# Reading a nanobody interface on a glycosyl hydrolase

The starting design was a 120-residue nanobody, modelled against a glycosyl hydrolase 108 family protein from Rhizorhabdus sp.

Target sequence: MKTPFEQAVRYITRWEGVYSGDPADNGNWTGGKRGVGQLVGSQYGVTPAAIAGLRGIPVGSVTIETIRSITLEEAAKLALENYYLRPRLDMLPWNAVTASIMDFGWGAGPVQAIKLLQRMLDTADDGIMGPATAGAFRGLVTTQGVHFVAGAWWTIRDSFYELIIGKNPSNAKYEKGWDNRSRYFTPGDGEGWWAWFHA

Starting nanobody: EVQLVESGGGLVQAGGSLRLSCAASGFNFSLARFTWYRQAPGKEREWVAAIRFDGITDYADSVKGRFTISRDNSKNTVYLQMNSLKPEDTAVYYCNVRPIIGDESQVDYWGQGTQVTVSS

Folding the sequences together gives this model.
Amino acid sequence: MKTPFEQAVRYITRWEGVYSGDPADNGNWTGGKRGVGQLVGSQYGVTPAAIAGLRGIPVGSVTIETIRSITLEEAAKLALENYYLRPRLDMLPWNAVTASIMDFGWGAGPVQAIKLLQRMLDTADDGIMGPATAGAFRGLVTTQGVHFVAGAWWTIRDSFYELIIGKNPSNAKYEKGWDNRSRYFTPGDGEGWWAWFHA
Amino acid sequence: EVQLVESGGGLVQAGGSLRLSCAASGFNFSLARFTWYRQAPGKEREWVAAIRFDGITDYADSVKGRFTISRDNSKNTVYLQMNSLKPEDTAVYYCNVRPIIGDESQVDYWGQGTQVTVSS
Repeated sequence: MKTPFEQAVRYITRWEGVYSGDPADNGNWTGGKRGVGQLVGSQYGVTPAAIAGLRGIPVGSVTIETIRSITLEEAAKLALENYYLRPRLDMLPWNAVTASIMDFGWGAGPVQAIKLLQRMLDTADDGIMGPATAGAFRGLVTTQGVHFVAGAWWTIRDSFYELIIGKNPSNAKYEKGWDNRSRYFTPGDGEGWWAWFHA
Repeated sequence: EVQLVESGGGLVQAGGSLRLSCAASGFNFSLARFTWYRQAPGKEREWVAAIRFDGITDYADSVKGRFTISRDNSKNTVYLQMNSLKPEDTAVYYCNVRPIIGDESQVDYWGQGTQVTVSS
């Protein structure tokens, strides 16, 4: 079975671009807001603030060359910290469902991911991982198996994006991308993620 | 809009059976927990039975072995099969749902209820 770090690397290579210098993106500026500081860009989704924090340097010292020097390893370490460790998904058994929860939290936010998980588990839905949520997840996986729980989670992901589209129809242009990303974590996807993850 | 419509109540002799239905719409039926409650005149509403989205059931001690909750995801309907009915089972029976996906300001939803009367 692949590790959370190996999964983070695969997420980045599948869904993140390399260098981006878009001036409209707040995250490409050293000041963290469009027009504030210097436009230096991002790489693998890693912003000037994020790489400055990781390397222990002032954000004001970050240049375009600093950004272009960001490695997949650094990007994966930051993704693991922000979307796996800090939300405490490490309290869950590591399996295909947990990998999909981590991925969903990347797009919709870790708190939203945990709330939906908690509702599926009939626990308090405060968006905070704890022993009760983790215990209920282990129980569901033990009782129903990873394949059943992955299917339920895929349907929850899809239903959440349908809710978002209903609230703001301009989001309909993202529907295919959201559906593809949810489906990616199933045995039936055309890219073989399920077989790769379990090898 | 979430809607729950109970049916199947009525008058029945002690020892008899009834099957209650709860037809649901306005949310993803398969991604929801359903609960039956009941309320006798002058008494507090009492939890009766629950069924999780994965089919796991639970029952109040007073109805175990006599009542069976079930769901049919293809018909968007939850059932309560009530056997060996006693006069003490006389109440209005309510269907309750807690959807996984929905409005965060409203956790659960209630039907209008269906009357069950068990004569001695």

Numbering here runs sequentially along each chain, without an antibody scheme. All structures were computed, and each substitution's effect was inferred from the predicted interface rather than measured.

The nanobody sat against a largely helical surface. Its L31, F53, I100 and I101 covered a greasy patch that included the target's M120, F148, I156 and F160. Around them, N28 hydrogen-bonded to the target's S159, while R33 and E104 formed salt bridges. Each mutant was built on and compared with the reference, the best design up to that point.

## D54K

The binder's D54, in CDR2, rested against the target's L140, Q144 and F148. The lysine mutant looked like a far worse binder than the reference in the prediction. The model could not place it reliably, so whether the reversed charge or the extra length mattered was unclear.

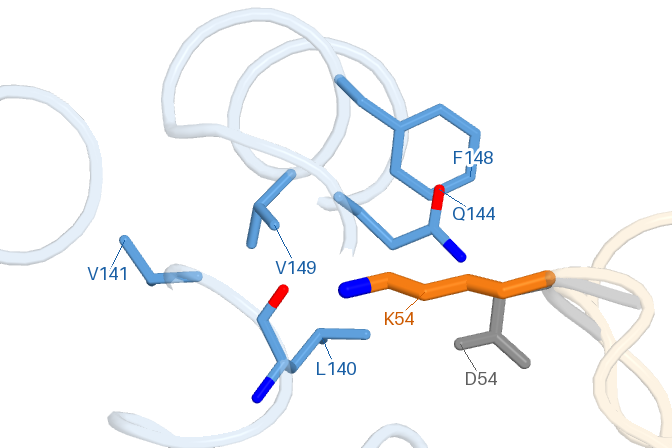
D54K overlaid on the earlier pose near target L140, Q144 and F148, with the old side chain gray, the new one orange and target residues blue. Only one of the repeated predictions is pictured each time, with dashes for its possible hydrogen bonds; the description keeps to bonds found in a majority of the models.

## N28G and F53V

N28, in CDR1, bonded to the target's S159, and F53, in CDR2, lay against target M120, L140, F148 and A152. This pair was dropped, with much weaker binding predicted. No dependable pose emerged. Losing the ring's hydrophobic surface was a plausible cause, though glycine also removed a hydrogen bond.

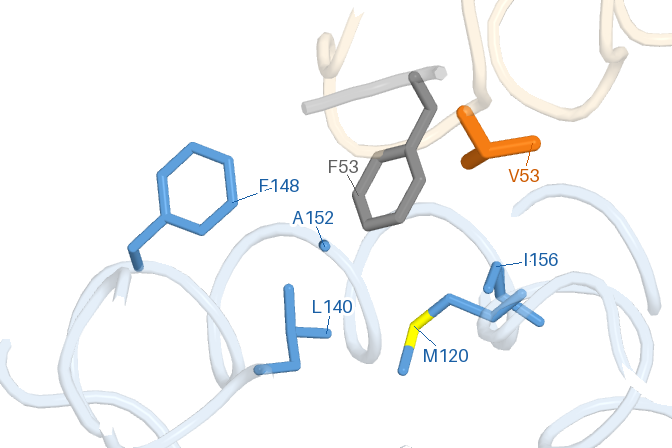
F53V beside target M120, L140, F148, A152 and I156.

## R33K and V107P

R33, in CDR1, formed a salt bridge with the target's D122, while V107, in CDR3, made no lasting contact. With both substitutions introduced, binding was predicted to improve, and this became the reference. Lysine kept the bridge and proline stayed off the target. Proline may have stiffened the loop, but neither substitution could be credited alone.

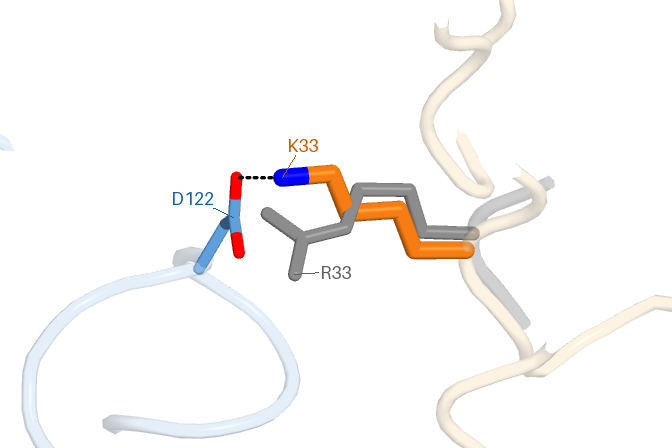
R33K next to target D122.

## I100V

I100, in CDR3, nestled against the target's R119, M120 and I156. The valine mutant looked like a much poorer binder in the model. It lost M120, and although the binder's L31 picked up target A152, the bond from N28 to S159 disappeared. Isoleucine's extra carbon probably helped fill the space beside the methionine.

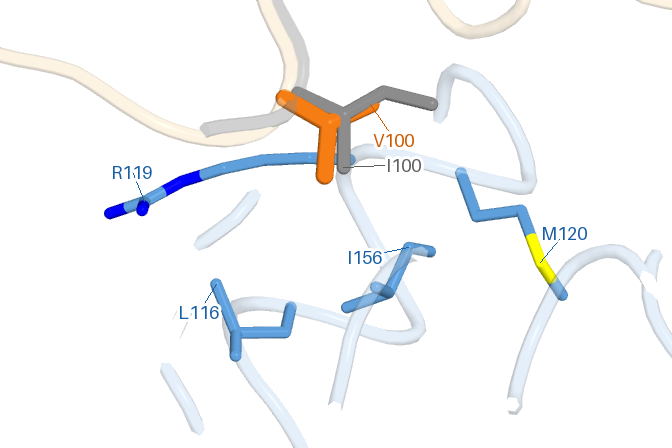
I100V among target L116, R119, M120 and I156.

## F53L

In the reference, F53 touched the target's M120, F148 and A152. Leucine was another drop, predicted to bind far worse. It retained M120 and F148 but lost A152, while the binder's I100 gained target L116. Hydrophobicity alone seemed insufficient here, perhaps because the site suited a broad, flat ring.

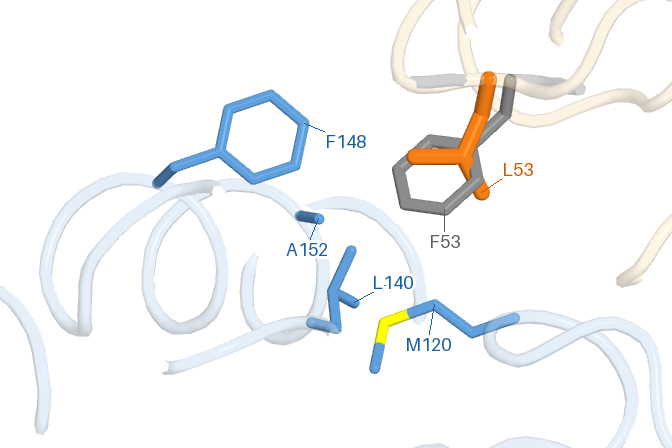
F53L with target M120, L140, F148 and A152.

## F53V and R98Y

F53 occupied that same hydrophobic site, while R98, in CDR3, only grazed the target's D125. With valine and tyrosine in their places, binding was expected to weaken sharply. The model found no convincing arrangement. This fitted a need for the ring at 53, although tyrosine could also have contributed.

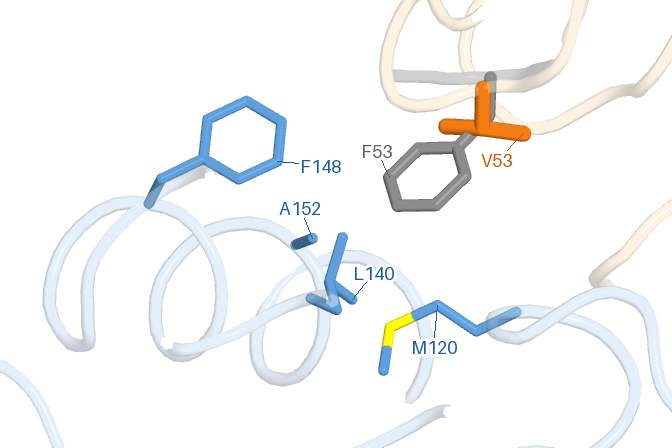
F53V overlaid on the earlier pose near target M120, L140, F148 and A152.

## L31W and R52G

L31, in CDR1, leaned on the target's T155 and I156, and R52, in CDR2, brushed target L121, D122 and L140. The mutant looked far worse in the prediction, and its placement was uncertain. Tryptophan may have crowded the helix, or glycine may have loosened CDR2.

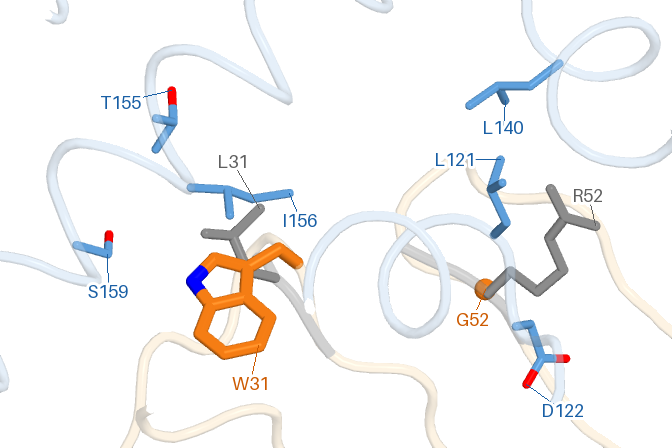
L31W and R52G overlaid on the earlier pose near target L121, D122, L140, T155, I156 and S159.

## N28V and D54E

N28 still bonded to the target's S159, and D54 touched target L140 and F148. This mutant was a keeper, predicted to bind better, and became the reference.

V28 only skimmed T155 and S159, so the old hydrogen bond was apparently dispensable. E54 reached Q144 as well as L140 and F148. Nearby, the binder's R52 gained a hydrogen bond to the backbone of target L121, and F53 regained L140. Glutamate, longer but still acidic, may have seated CDR2 better, though its effect was not separated from valine's.

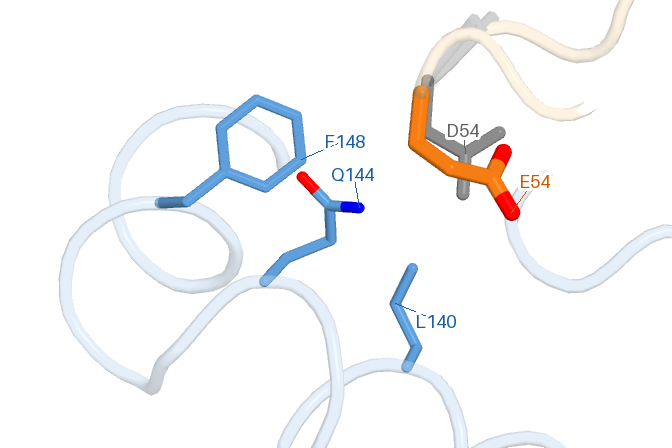
D54E against target L140, Q144 and F148.

## L31S

L31 again lay against the target's T155 and I156. With serine alone introduced, predicted binding fell steeply, and no trustworthy pose remained. A small polar group probably could not replace leucine's hydrophobic contact. Together with the tryptophan mutant, this suggested a preference for a medium-sized nonpolar side chain.

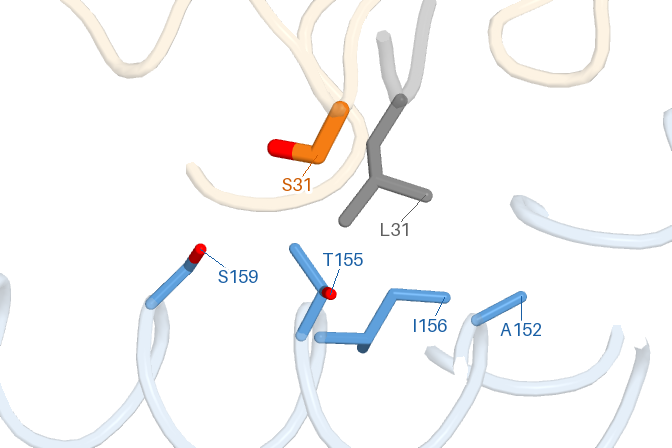
L31S near target A152, T155, I156 and S159.

## E104R

E104, in CDR3, formed salt bridges with the target's K115 and R119. The arginine mutant looked like a far weaker binder in the model. It found a new bridge to target D125, but pressed its positive charge close to R119. The binder's E54 also lost Q144, and I101 lost I156. Trading attraction for repulsion likely outweighed the new bridge.

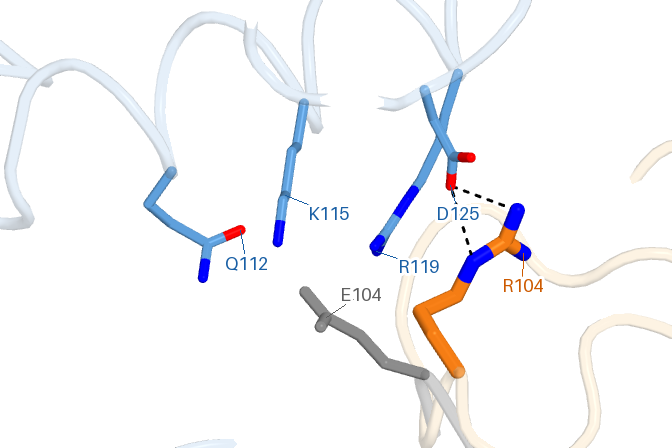
E104R with target Q112, K115, R119 and D125.

## L31N and I101L

L31 contacted the target's T155 and I156, while I101, in CDR3, sat among target L116, I156, S159, F160 and L163. The pair was dropped, with binding predicted to be much worse. The model could not settle on a pose. Polar asparagine at 31 echoed the serine result, leaving the effect of leucine at 101 unknown.

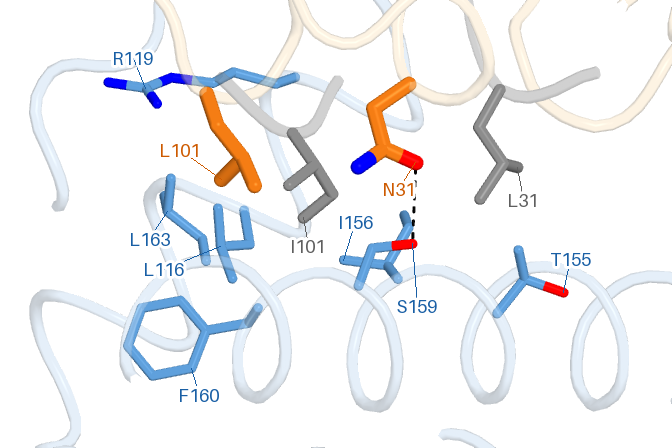
I101L and L31N near target L116, R119, T155, I156, S159, F160 and L163.

## F53L and E104F

F53 lay against the target's M120, L140, F148 and A152, and E104 paired with target K115 and R119. With both replaced, binding was expected to weaken greatly.

The nanobody shifted, moving L53 over to R119 and I156, while F104 touched K115 without any charge pairing. The binder's L31 lost T155, and E54 lost L140 and Q144. Removing both the ring at 53 and the acid probably left too little to hold the original orientation.

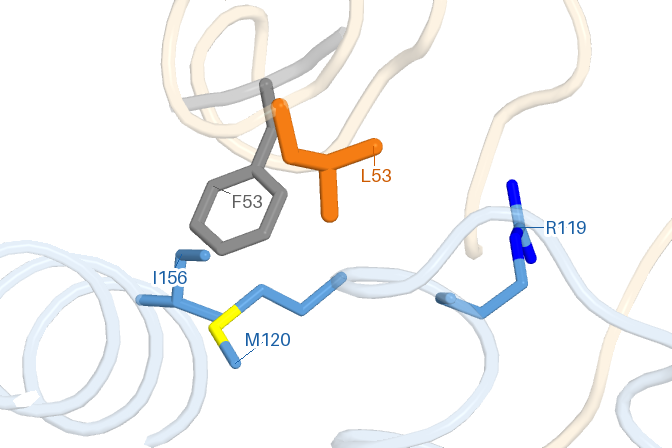
F53L near target R119, M120 and I156, with the old binder overlaid on the new pose.

## I101V

I101 touched the target's L116, I156, S159, F160 and L163. The valine mutant looked like a better binder in the prediction and became the reference. It gave up L116 and kept the rest, so the contacts did not explain the gain. A smaller branched side chain may simply have fitted more comfortably, even though the same trim had been costly at 100.

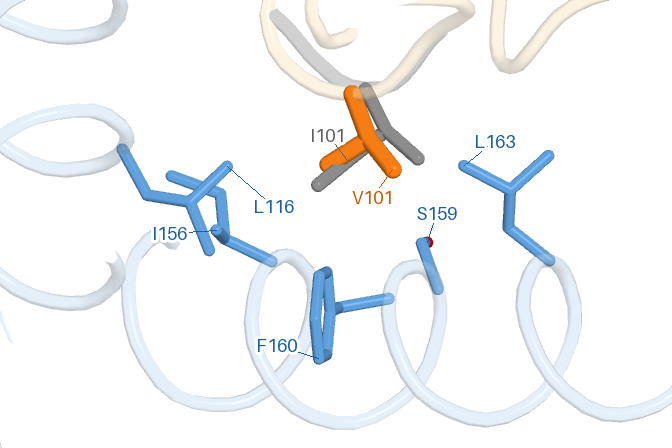
I101V among target L116, I156, S159, F160 and L163.

## F53Q

F53 still spanned the target's M120, L140, F148 and A152. Glutamine was a drop, predicted to bind far worse. It made only glancing contact with M120, and the binder's E54 lost Q144. New contacts from R52 to target D122 and from the I100 backbone to target R119 did not compensate. A polar amide was probably a poor match for this greasy site.

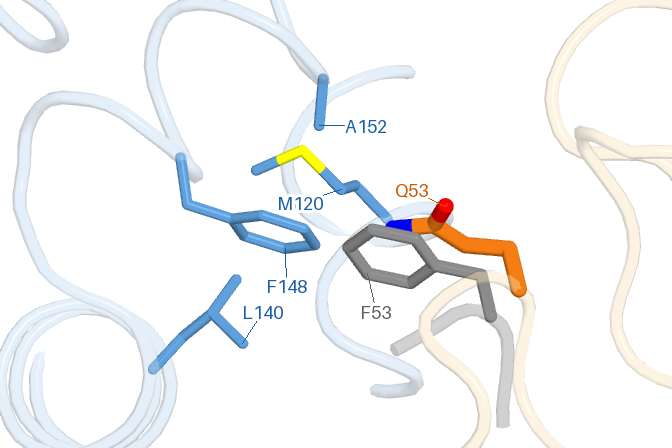
F53Q beside target M120, L140, F148 and A152.

## R98N

R98 had only a fleeting contact with the target's D125. With asparagine introduced, binding was predicted to weaken severely, and no reliable pose was found. So light a contact did not account for the loss. Arginine may have supported the shape of CDR3 or supplied longer-range attraction, which would also fit the tyrosine mutant.

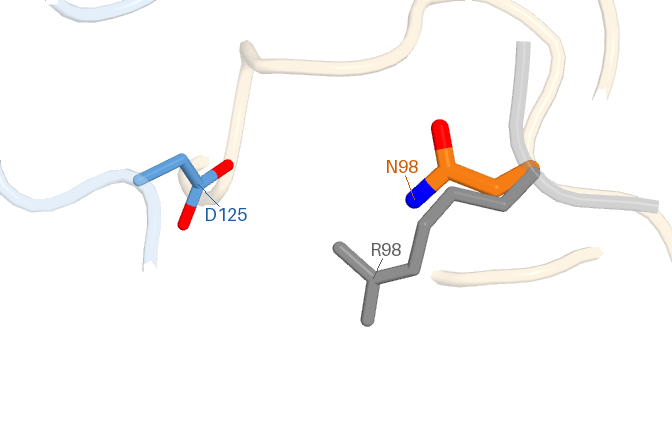
R98N overlaid on the earlier pose near target D125.

## The best design

The best design carried N28V, R33K, D54E, I101V and V107P. It had a confidently modelled interface and was predicted to bind far better than the start.

Final nanobody: EVQLVESGGGLVQAGGSLRLSCAASGFVFSLAKFTWYRQAPGKEREWVAAIRFEGITDYADSVKGRFTISRDNSKNTVYLQMNSLKPEDTAVYYCNVRPIVGDESQPDYWGQGTQVTVSS

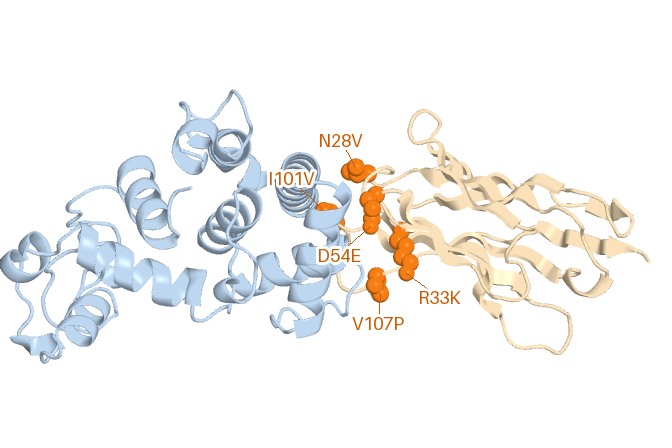
The final complex, with the target pale blue, the binder pale orange and side chains that differ from the start as orange spheres.

## What this target wants

The predictions favor a closely fitted hydrophobic core. That means phenylalanine at binder position 53 against target M120, L140, F148 and A152, and leucine at 31 against target T155 and I156. In CDR3, they favor isoleucine at 100, reaching target M120, and the smaller valine at 101, beside target F160 and L163.

Around that core, they favor a positive residue at 33 facing target D122, an acid at 104 facing target K115 and R119, and an acid at 54 near target Q144. K33 and E54 each arrived with a partner substitution, so their individual benefits remain uncertain.

The predictions argue against smaller or polar residues at 31 and 53, shortening 100, and positive charge at 54 or 104. They also favor keeping R98, despite how little of the target it touches.